# An antibody Fv against a molybdopterin synthase sulfur carrier subunit

The surface this antibody covers combines exposed strands, neighbouring helices and loops, and a C-terminal tail ending in two glycines. It belongs to the molybdopterin synthase sulfur carrier subunit of Actinomycetes. Every structure and binding verdict here comes from computation rather than measurement.

Target sequence: MAAPAVTVRYFAGARAAAGVDTETRTAGTLAELVEQVVAAHGERLERVLTACSFLVDGTQTRDRSLKLQPGVVVDVLPPFAGG

Starting Fv: VH: QVQLPESGPRLVKPSETLSLTCSVSGERITGQILKWTWIRQHPGKGLEWIGNIELEGPPKYSPSLKTRLTISIDTSKNQFYLRLNSATAADTAVYYCARIRQIPNYEKNSVHLEAVWGQGTTVTVSS VL: DIVMTQSPLSLPVTPGEPASISCRSSQSLEDEFGGTYLDWYLQKPGQSPQLLIYLVSNRASGVPDRFSGSGSGTYFTLKISRVEAEDVGVYYCMQSLQAPYTFGQGTKVEIK

Modelled complex:
């Protein structure tokens, strides 16, 4: 079975780190998606992602093992307050 | 329009628990990126952050209050709470609840913040 | 804890003129990812605080464009280009880099 096509949207500082607004990837889980975008966009995005929130079809998740359905949209939002 | 009225006893005796409720109207407490916050203002003083909570995350507490403090959410009642054990006179203040919301703009891939505050409730800790 | 220091603590103003408030932090408010966690709040007389500026320079929803924020590192400024009578109140800077989030002492802006 081929991994599903998903859309990634980057916001504000995450967009700056990724260098693109939106892209399509093929990934079966959020963890796989994160691996792919880090490989494609580099260490700056990798560091920023440690602080970002992820919305999967508008719902926040912290579960990197979450399975992604075909056509799902993943929004990457940077923090507005620190830890 | 969202409103966040605070409620709870205005007078608390020393050593007892200070308990406040923030009732949320005009929206549901959801799984979006929201921080539900408590802030207080001592008489004649400035603002002090107490803590906040997100629906699916652990609460974050001011270290000076952490051992006495609980912040929690009840989505079925659409409320969030402040509980401060072992109250002392130093806890006398106006208490505010607030909600900070991050709003994505999908056309520009940007974000905006919206903050809503309750009207505040005065709590006096005295014999 | 990060200490936030505002100047001036009292600022009498004439409507139509500019005003400026500074805020200094005891350590840098920049995180390792390039974010800078400095916000500004206004508490009008008899009212709850309201968010004006977040992350140094971004206006919150509904905040007029006469308010602007700037700065970096440990030094930050809030400017009002043309003060209006409704702008009176106490202005606070706040750091949200790390808990406990801390406020400056406040700057009272009033009509002279």
């Amino acid at each position: 079975m081929a991994a599903p096509a998903v859309t990634v949207r980057y916001f504000a500082g995450a967009r700056a780190a990724a260098g693109v607004d939106t892209e399509t990837r093929t990934a079966g889980t959020l963890a796989e998606l994160v691996e792919q975008v880090v490989a494609a966009h580099g260490e700056r995005l990798e560091r920023v992602l440690t602080a970002c929130s992820f919305l999967v079809d508008g719902t926040q998740t912290r579960d990197r093992s979450l399975k992604l359905q075909p056509g799902v949209v993943v929004d990457v939002l940077p923090p507005f307050a620190g830890g | 329009q969202v409103q966040l009225p605070e409620s709870g006893p205005r007078l608390v005796k020393p050593s007892e628990t200070l308990s406040l409720t923030c009732s949320v109207s005009g929206e549901r407490i959801t799984g979006q990126i929201l921080k539900w916050t408590w802030i207080r203002q001592h008489p004649g003083k400035g603002l002090e952050w107490i803590g906040n909570i997100e629906l699916e995350g652990p609460p974050k507490y001011s270290p000076s209050l952490k051992t006495r403090l609980t912040i929690s959410i009840d989505t079925s009642k659409n409320q969030f709470y402040l509980r401060l054990n072992s109250a002392t006179a130093a806890d006398t203040a106006v208490y505010y609840c607030a909600r900070i919301r991050q709003i994505p703009n999908y056309e520009k891939n940007s974000v905006h913040l919206e903050a809503v505050w309750g009207q505040g409730t005065t709590v006096t800790v005295s014999s | 804890d990060i200490v936030m220091t505002q100047s001036p603590l009292s600022l009498p103003v004439t409507p139509g003129e500019p005003a400026s408030i500074s805020c200094r932090s005891s350590q840098s408010l920049e995180d390792e990812f390039g974010g800078t966690y400095l916000d500004w709040y206004l508490q009008k007389p008899g009212q709850s605080p309201q968010l004006l500026i977040y992350l140094v320079s971004n206006r919150a929803s509904g905040v007029p464009d006469r308010f602007s924020g700037s700065g970096s590192g440990t030094y930050f400024t809030l400017k009002i280009s043309r003060v209006e009578a409704e702008d009176v109140g106490v202005y606070y800077c706040m750091q949200s880099l790390q808990a406990p989030y801390t406020f400056g002492q406040g700057t009272k802006v009033e009509i002279k």

Binder residues are marked HC (heavy chain) or LC (light chain) and numbered sequentially along each chain; unmarked residues belong to the target. Each variant is built on and compared with the template, the best design so far.

## The heavy-chain loops and the target's strands

HC Q32 grazes target G58 and Q60, HC P104 packs against F11, and HC S110 brushes F11, A12 and R15. Should a variant with HC Q32E, P104F and S110W be considered a downgrade? Yes, a predicted downgrade. The phenylalanine adds contacts with L77 and P78, but the tryptophan finds no steady partner and the pose shifts, exchanging several hydrogen bonds. The two bulky rings may fit poorly, though no substitution can be blamed individually.

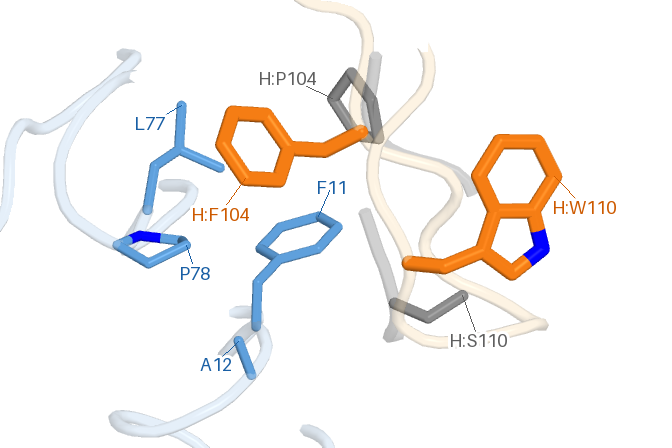
HC P104F and S110W near target F11, A12, L77 and P78, with old side chains gray, new ones orange and target residues blue. The close-ups each come from a single predicted structure, whose polar contacts are dashed; some don't hold up in repeat predictions, and the text doesn't count them.

Suppose HC Q32L alone replaced that glutamine at the edge of G58 and Q60. Would the binder be poorer? No, it is predicted to be about as good. Leucine packs against G58, but a glycine offers little surface to bury.

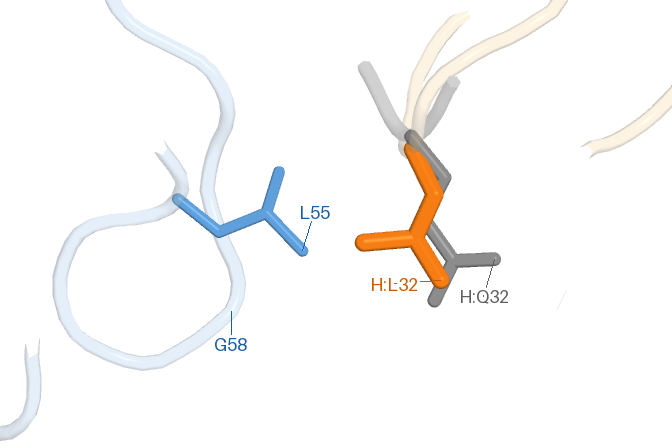
HC Q32L with target L55 and G58.

HC E56 barely reaches target R62, while HC Q102 hydrogen-bonds to the P78 backbone and rests on F80. What do HC E56D and Q102M together do to binding? They strengthen it in the model, and both enter the template. The aspartate stays peripheral, while methionine packs against L77, P78 and F80. A flexible nonpolar chain plausibly suits this hydrophobic patch, although its effect is not isolated, and HC Q32 also settles against T59 and Q60.

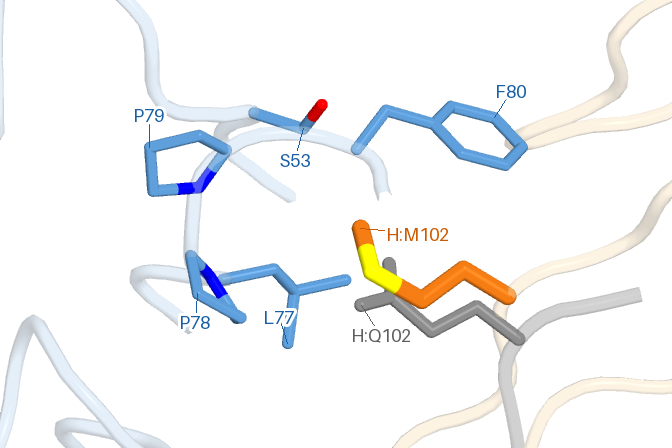
HC Q102M with target S53, L77, P78, P79 and F80.

HC R28, in CDR-H1, has no lasting target contact. How would binding shift with HC R28S? It would probably not shift. Serine makes no steady contact either, so the position seems to lie outside the interface.

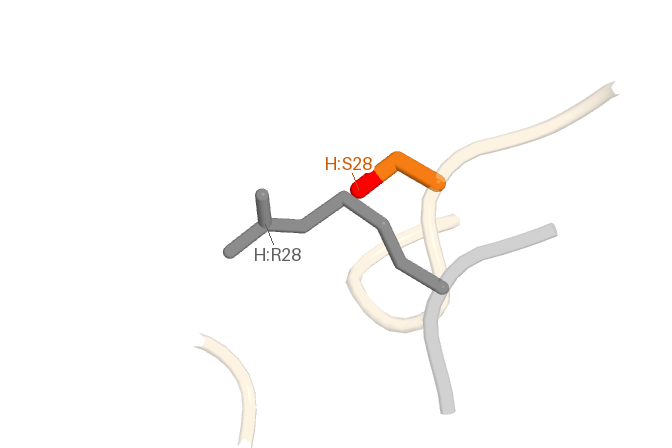
HC R28S, with no target residue near enough to draw.

HC L34 grazes target F80. HC Y106 packs against R9, F11 and D75 and hydrogen-bonds to D75, while HC N109 bonds to the Y10 and A12 backbones and touches R15 and D21. What is the expected affinity change with HC L34E, Y106L and N109D? A decrease. Leucine keeps R9 and F11 but loses D75, and aspartate keeps only R15. The lost hydrogen bonds may matter, as may the new charge at HC 34, which still only grazes F80.

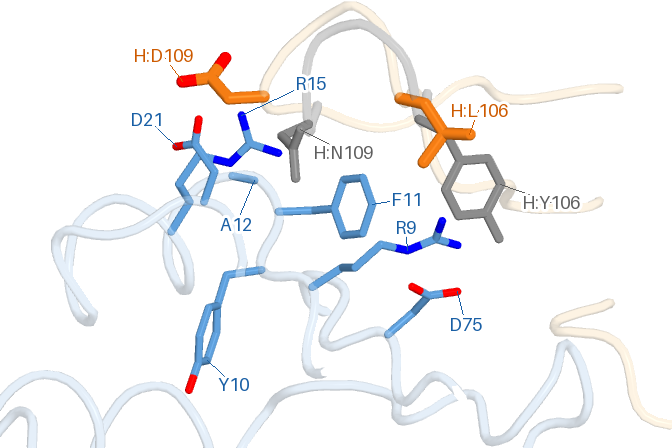
HC N109D and Y106L with target R9, Y10, F11, A12, R15, D21 and D75.

## The target's tail and the patch beside it

LC Y101, in CDR-L3, lies against the terminal G83. Is LC Y101W likely to harm binding? No, it is likely neutral. Tryptophan packs against A81 instead, and the tail gains some contacts while losing hydrogen bonds to the heavy chain, apparently an even trade.

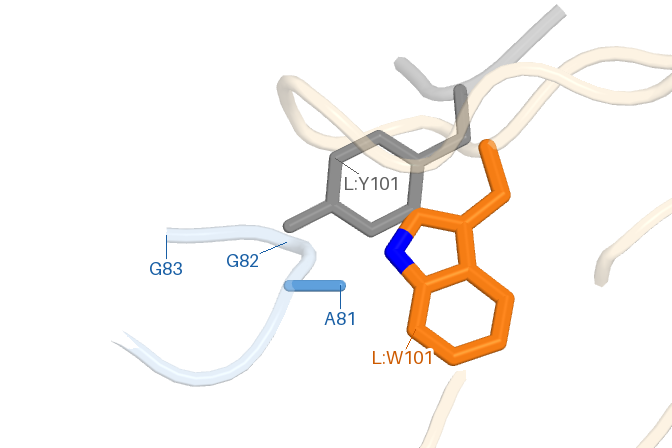
LC Y101W with target A81, G82 and G83.

HC I33 packs against target L55, Q60, L77 and F80, and its backbone bonds to Q60. Would HC I33L be a downgrade? No, a predicted upgrade, and it joins the template. Leucine keeps all of these except F80. The contacts do not explain the gain, though branching farther from the backbone may fit the patch more comfortably.

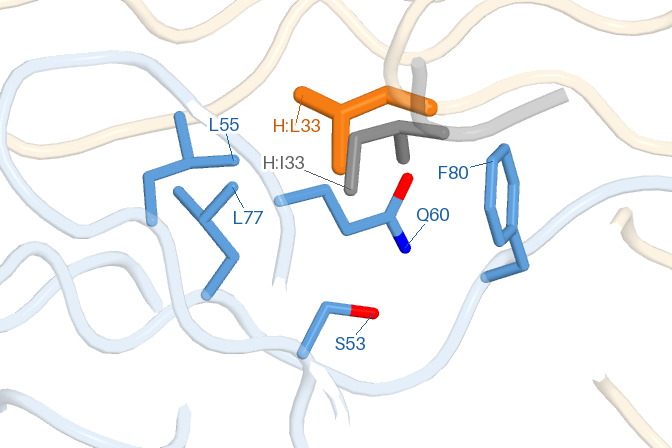
HC I33L with target S53, L55, Q60, L77 and F80.

LC S96 sits against target G82 and hydrogen-bonds to its backbone. Suppose LC S96Y were present: would this be a poorer binder? Yes, a poorer one by prediction. Tyrosine packs against A81 but gives up G82, and HC T37 and W49 lose their bonds to G83. The large ring probably crowds the tail's path.

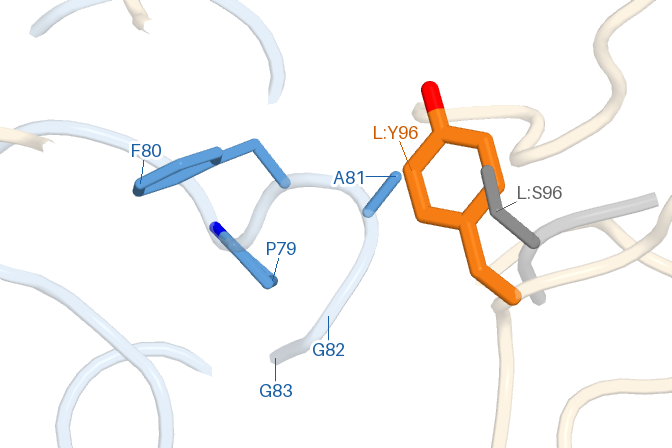
LC S96Y with target P79, F80, A81, G82 and G83.

HC K35 lies against target F80 and G83. What does HC K35L do? It strengthens predicted binding and is carried forward. Leucine keeps F80, while the tail trades heavy-chain hydrogen bonds for backbone bonds with LC S96 and L97. A nonpolar side chain likely suits the phenyl ring better than a charge that is costly to bury.

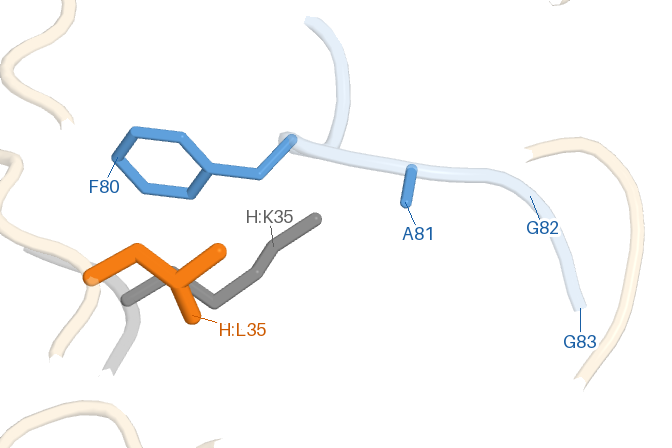
HC K35L with target F80, A81, G82 and G83.

LC Y37, in CDR-L1, packs against target A81. How would binding shift with LC Y37S? Probably not at all. Serine loses the contact, and LC Y101 loses its bond to G82, suggesting that neither interaction is essential.

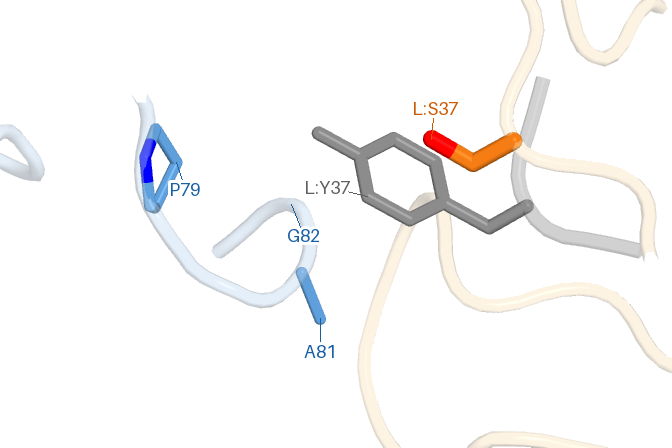
LC Y37S with target P79, A81 and G82.

## The CDR-H3 tip and the surrounding loops

HC S110 only brushes target F11 and A12. What affinity change is expected from HC S110N? None to speak of. Asparagine brushes the same pair, so one small polar residue seems as suitable as another.

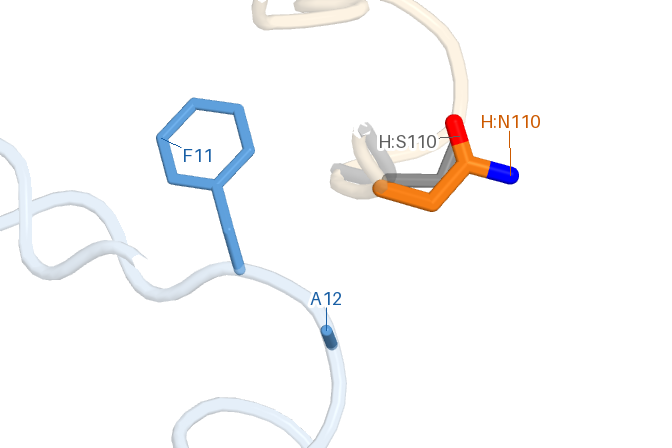
HC S110N with target F11 and A12.

HC Q32 touches target T59 and Q60 and bonds to the Q60 backbone. HC N109 bonds to the Y10, A12 and D21 backbones, and LC Y101 packs against A81 and bonds to G82. Is combining HC Q32N, HC N109G and LC Y101W likely to be harmful? No, it is likely beneficial, and all three enter the template.

The new asparagine packs against L55 and Q60 and bonds to the G58 and Q60 backbones. Glycine keeps only the backbone bond to A12, tryptophan keeps A81, and LC F33 trades R47 for G13 and A17. A closer fit at HC 32 or a more pliable CDR-H3 could be responsible. Tryptophan alone was neutral on an earlier template.

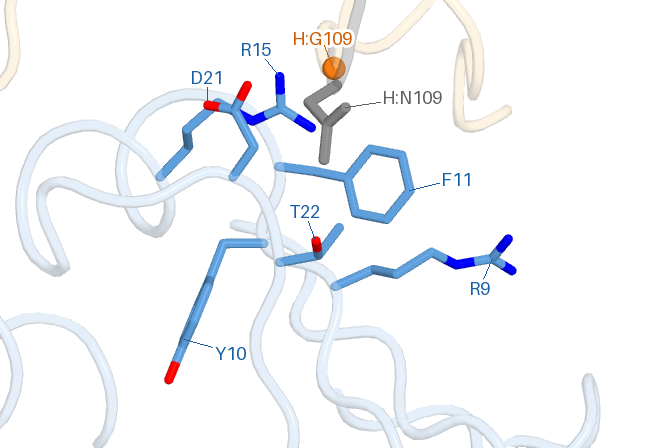
HC N109G with target R9, Y10, F11, R15, D21 and T22.

HC K108 barely meets target R15. Should HC K108D count as a downgrade? No, the prediction is essentially a lateral move. The aspartate bonds to R15 through its backbone and forms no salt bridge, which may be why reversing the charge achieves little.

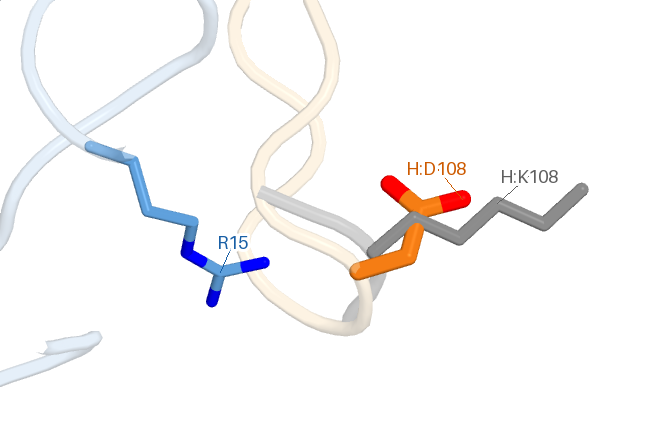
HC K108D with target R15.

HC N32 holds target L55, G58 and Q60, while HC K108 skims R15. Suppose HC N32S and K108R were present: would binding be poorer? No, it is modelled as about as good. Serine keeps only Q60, including the backbone bond, and arginine remains marginal. A short polar residue seems sufficient at HC 32.

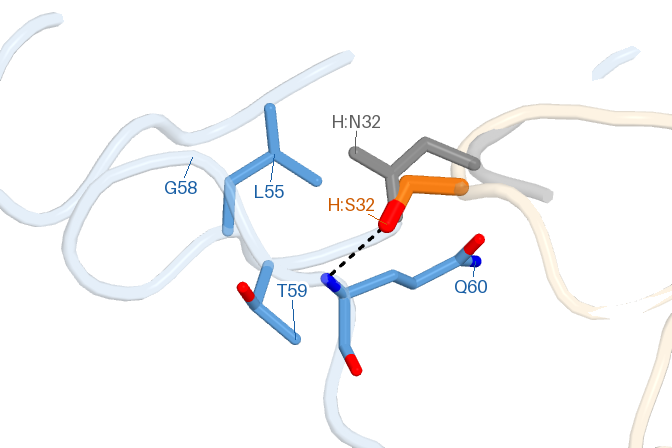
HC N32S with target L55, G58, T59 and Q60.

## Around the terminal glycines and F80

LC D31 lightly touches target G82 and G83. What does LC D31Q do to binding? Nothing notable; predicted binding holds steady. Glutamine is equally peripheral, so the charge here appears unimportant.

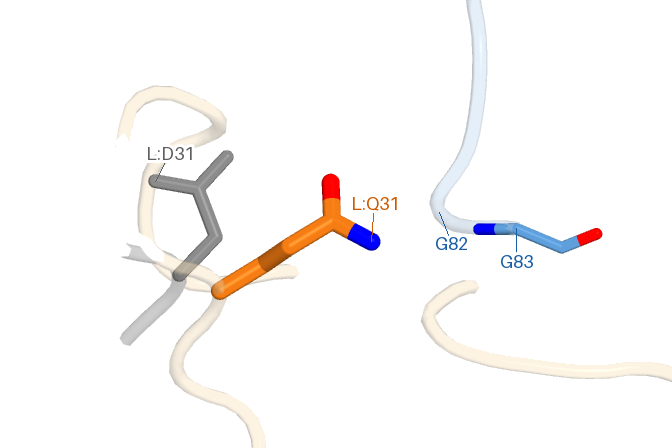
LC D31Q with target G82 and G83.

LC W101 rests on target A81. How would binding shift with the reversion LC W101Y? It would probably stay level. Tyrosine keeps A81 and adds a bond to the G83 backbone. Either ring seems to serve, so the earlier three-part gain more likely owes something to its heavy-chain substitutions.

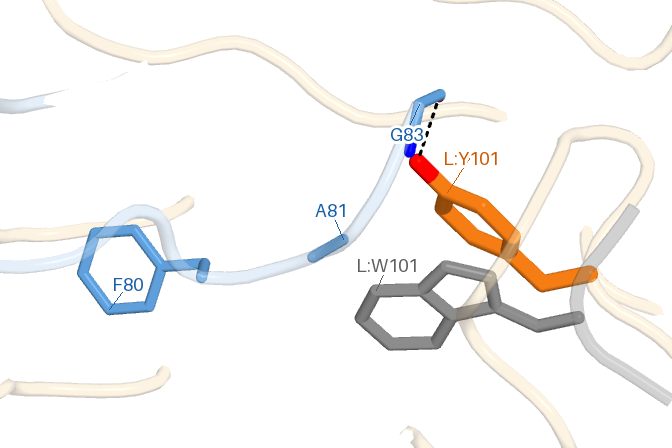
LC W101Y with target F80, A81 and G83.

HC I100 packs against target F80, and HC S110 grazes F11. What is the expected affinity change with HC I100T and S110T? Nothing appreciable. HC T100 still meets F80, perhaps because threonine keeps a branched shape and a methyl group, while HC T110 only skims F11 and A12.

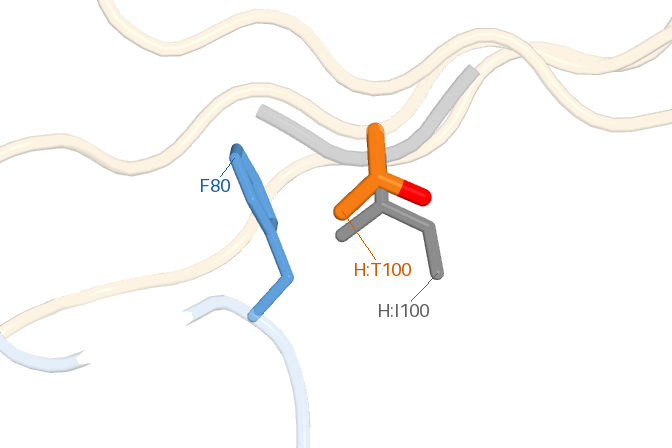
HC I100T with target F80.

## What this surface wants

The best design carries HC Q32N, I33L, K35L, E56D, Q102M and N109G with LC Y101W. Its interface is confidently modelled, and it is predicted to bind far better than the starting Fv.

Final Fv: VH: QVQLPESGPRLVKPSETLSLTCSVSGERITGNLLLWTWIRQHPGKGLEWIGNIELDGPPKYSPSLKTRLTISIDTSKNQFYLRLNSATAADTAVYYCARIRMIPNYEKGSVHLEAVWGQGTTVTVSS VL: DIVMTQSPLSLPVTPGEPASISCRSSQSLEDEFGGTYLDWYLQKPGQSPQLLIYLVSNRASGVPDRFSGSGSGTYFTLKISRVEAEDVGVYYCMQSLQAPWTFGQGTKVEIK

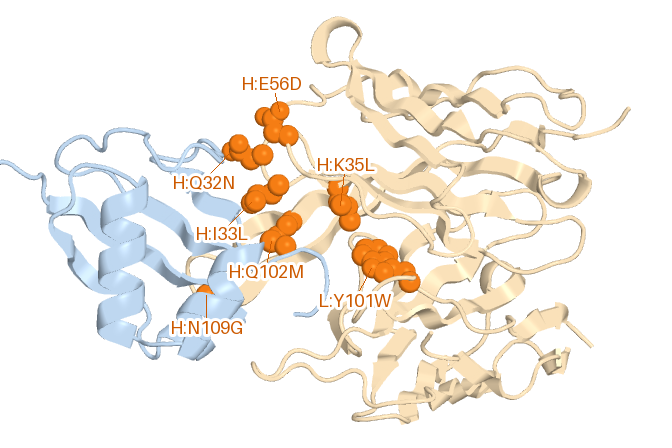
The final complex, with the target pale blue, the binder pale orange and side chains that differ from the start as orange spheres.

The predictions favor nonpolar side chains over target L55, L77, P78 and F80. Leucines at HC 33 and HC 35 each help on their own, and methionine at HC 102 helps as part of a pair. Around this core they favor a short polar residue at HC 32 to meet the Q60 backbone, a small residue at LC 96 to leave room for G82, and either tyrosine or tryptophan at LC 101 against A81.

HC P104 and Y106 cover F11, and glycine suffices at HC 109 for the backbone bond to A12. Salt bridges from HC E54 to R62 and LC E32 to R47 flank the site, with LC F33 against the helices, though these three positions are never varied.

The models argue against a bulky ring at LC 96 and a lysine beside F80 at HC 35. Less certainly, since the substitutions come in groups, they disfavor large aromatics at HC 104 and 110, and acids at HC 34 and 109 combined with the loss of HC Y106. The substitutions tried at the peripheral HC 28, HC 108 and LC 31 offer no predicted gain.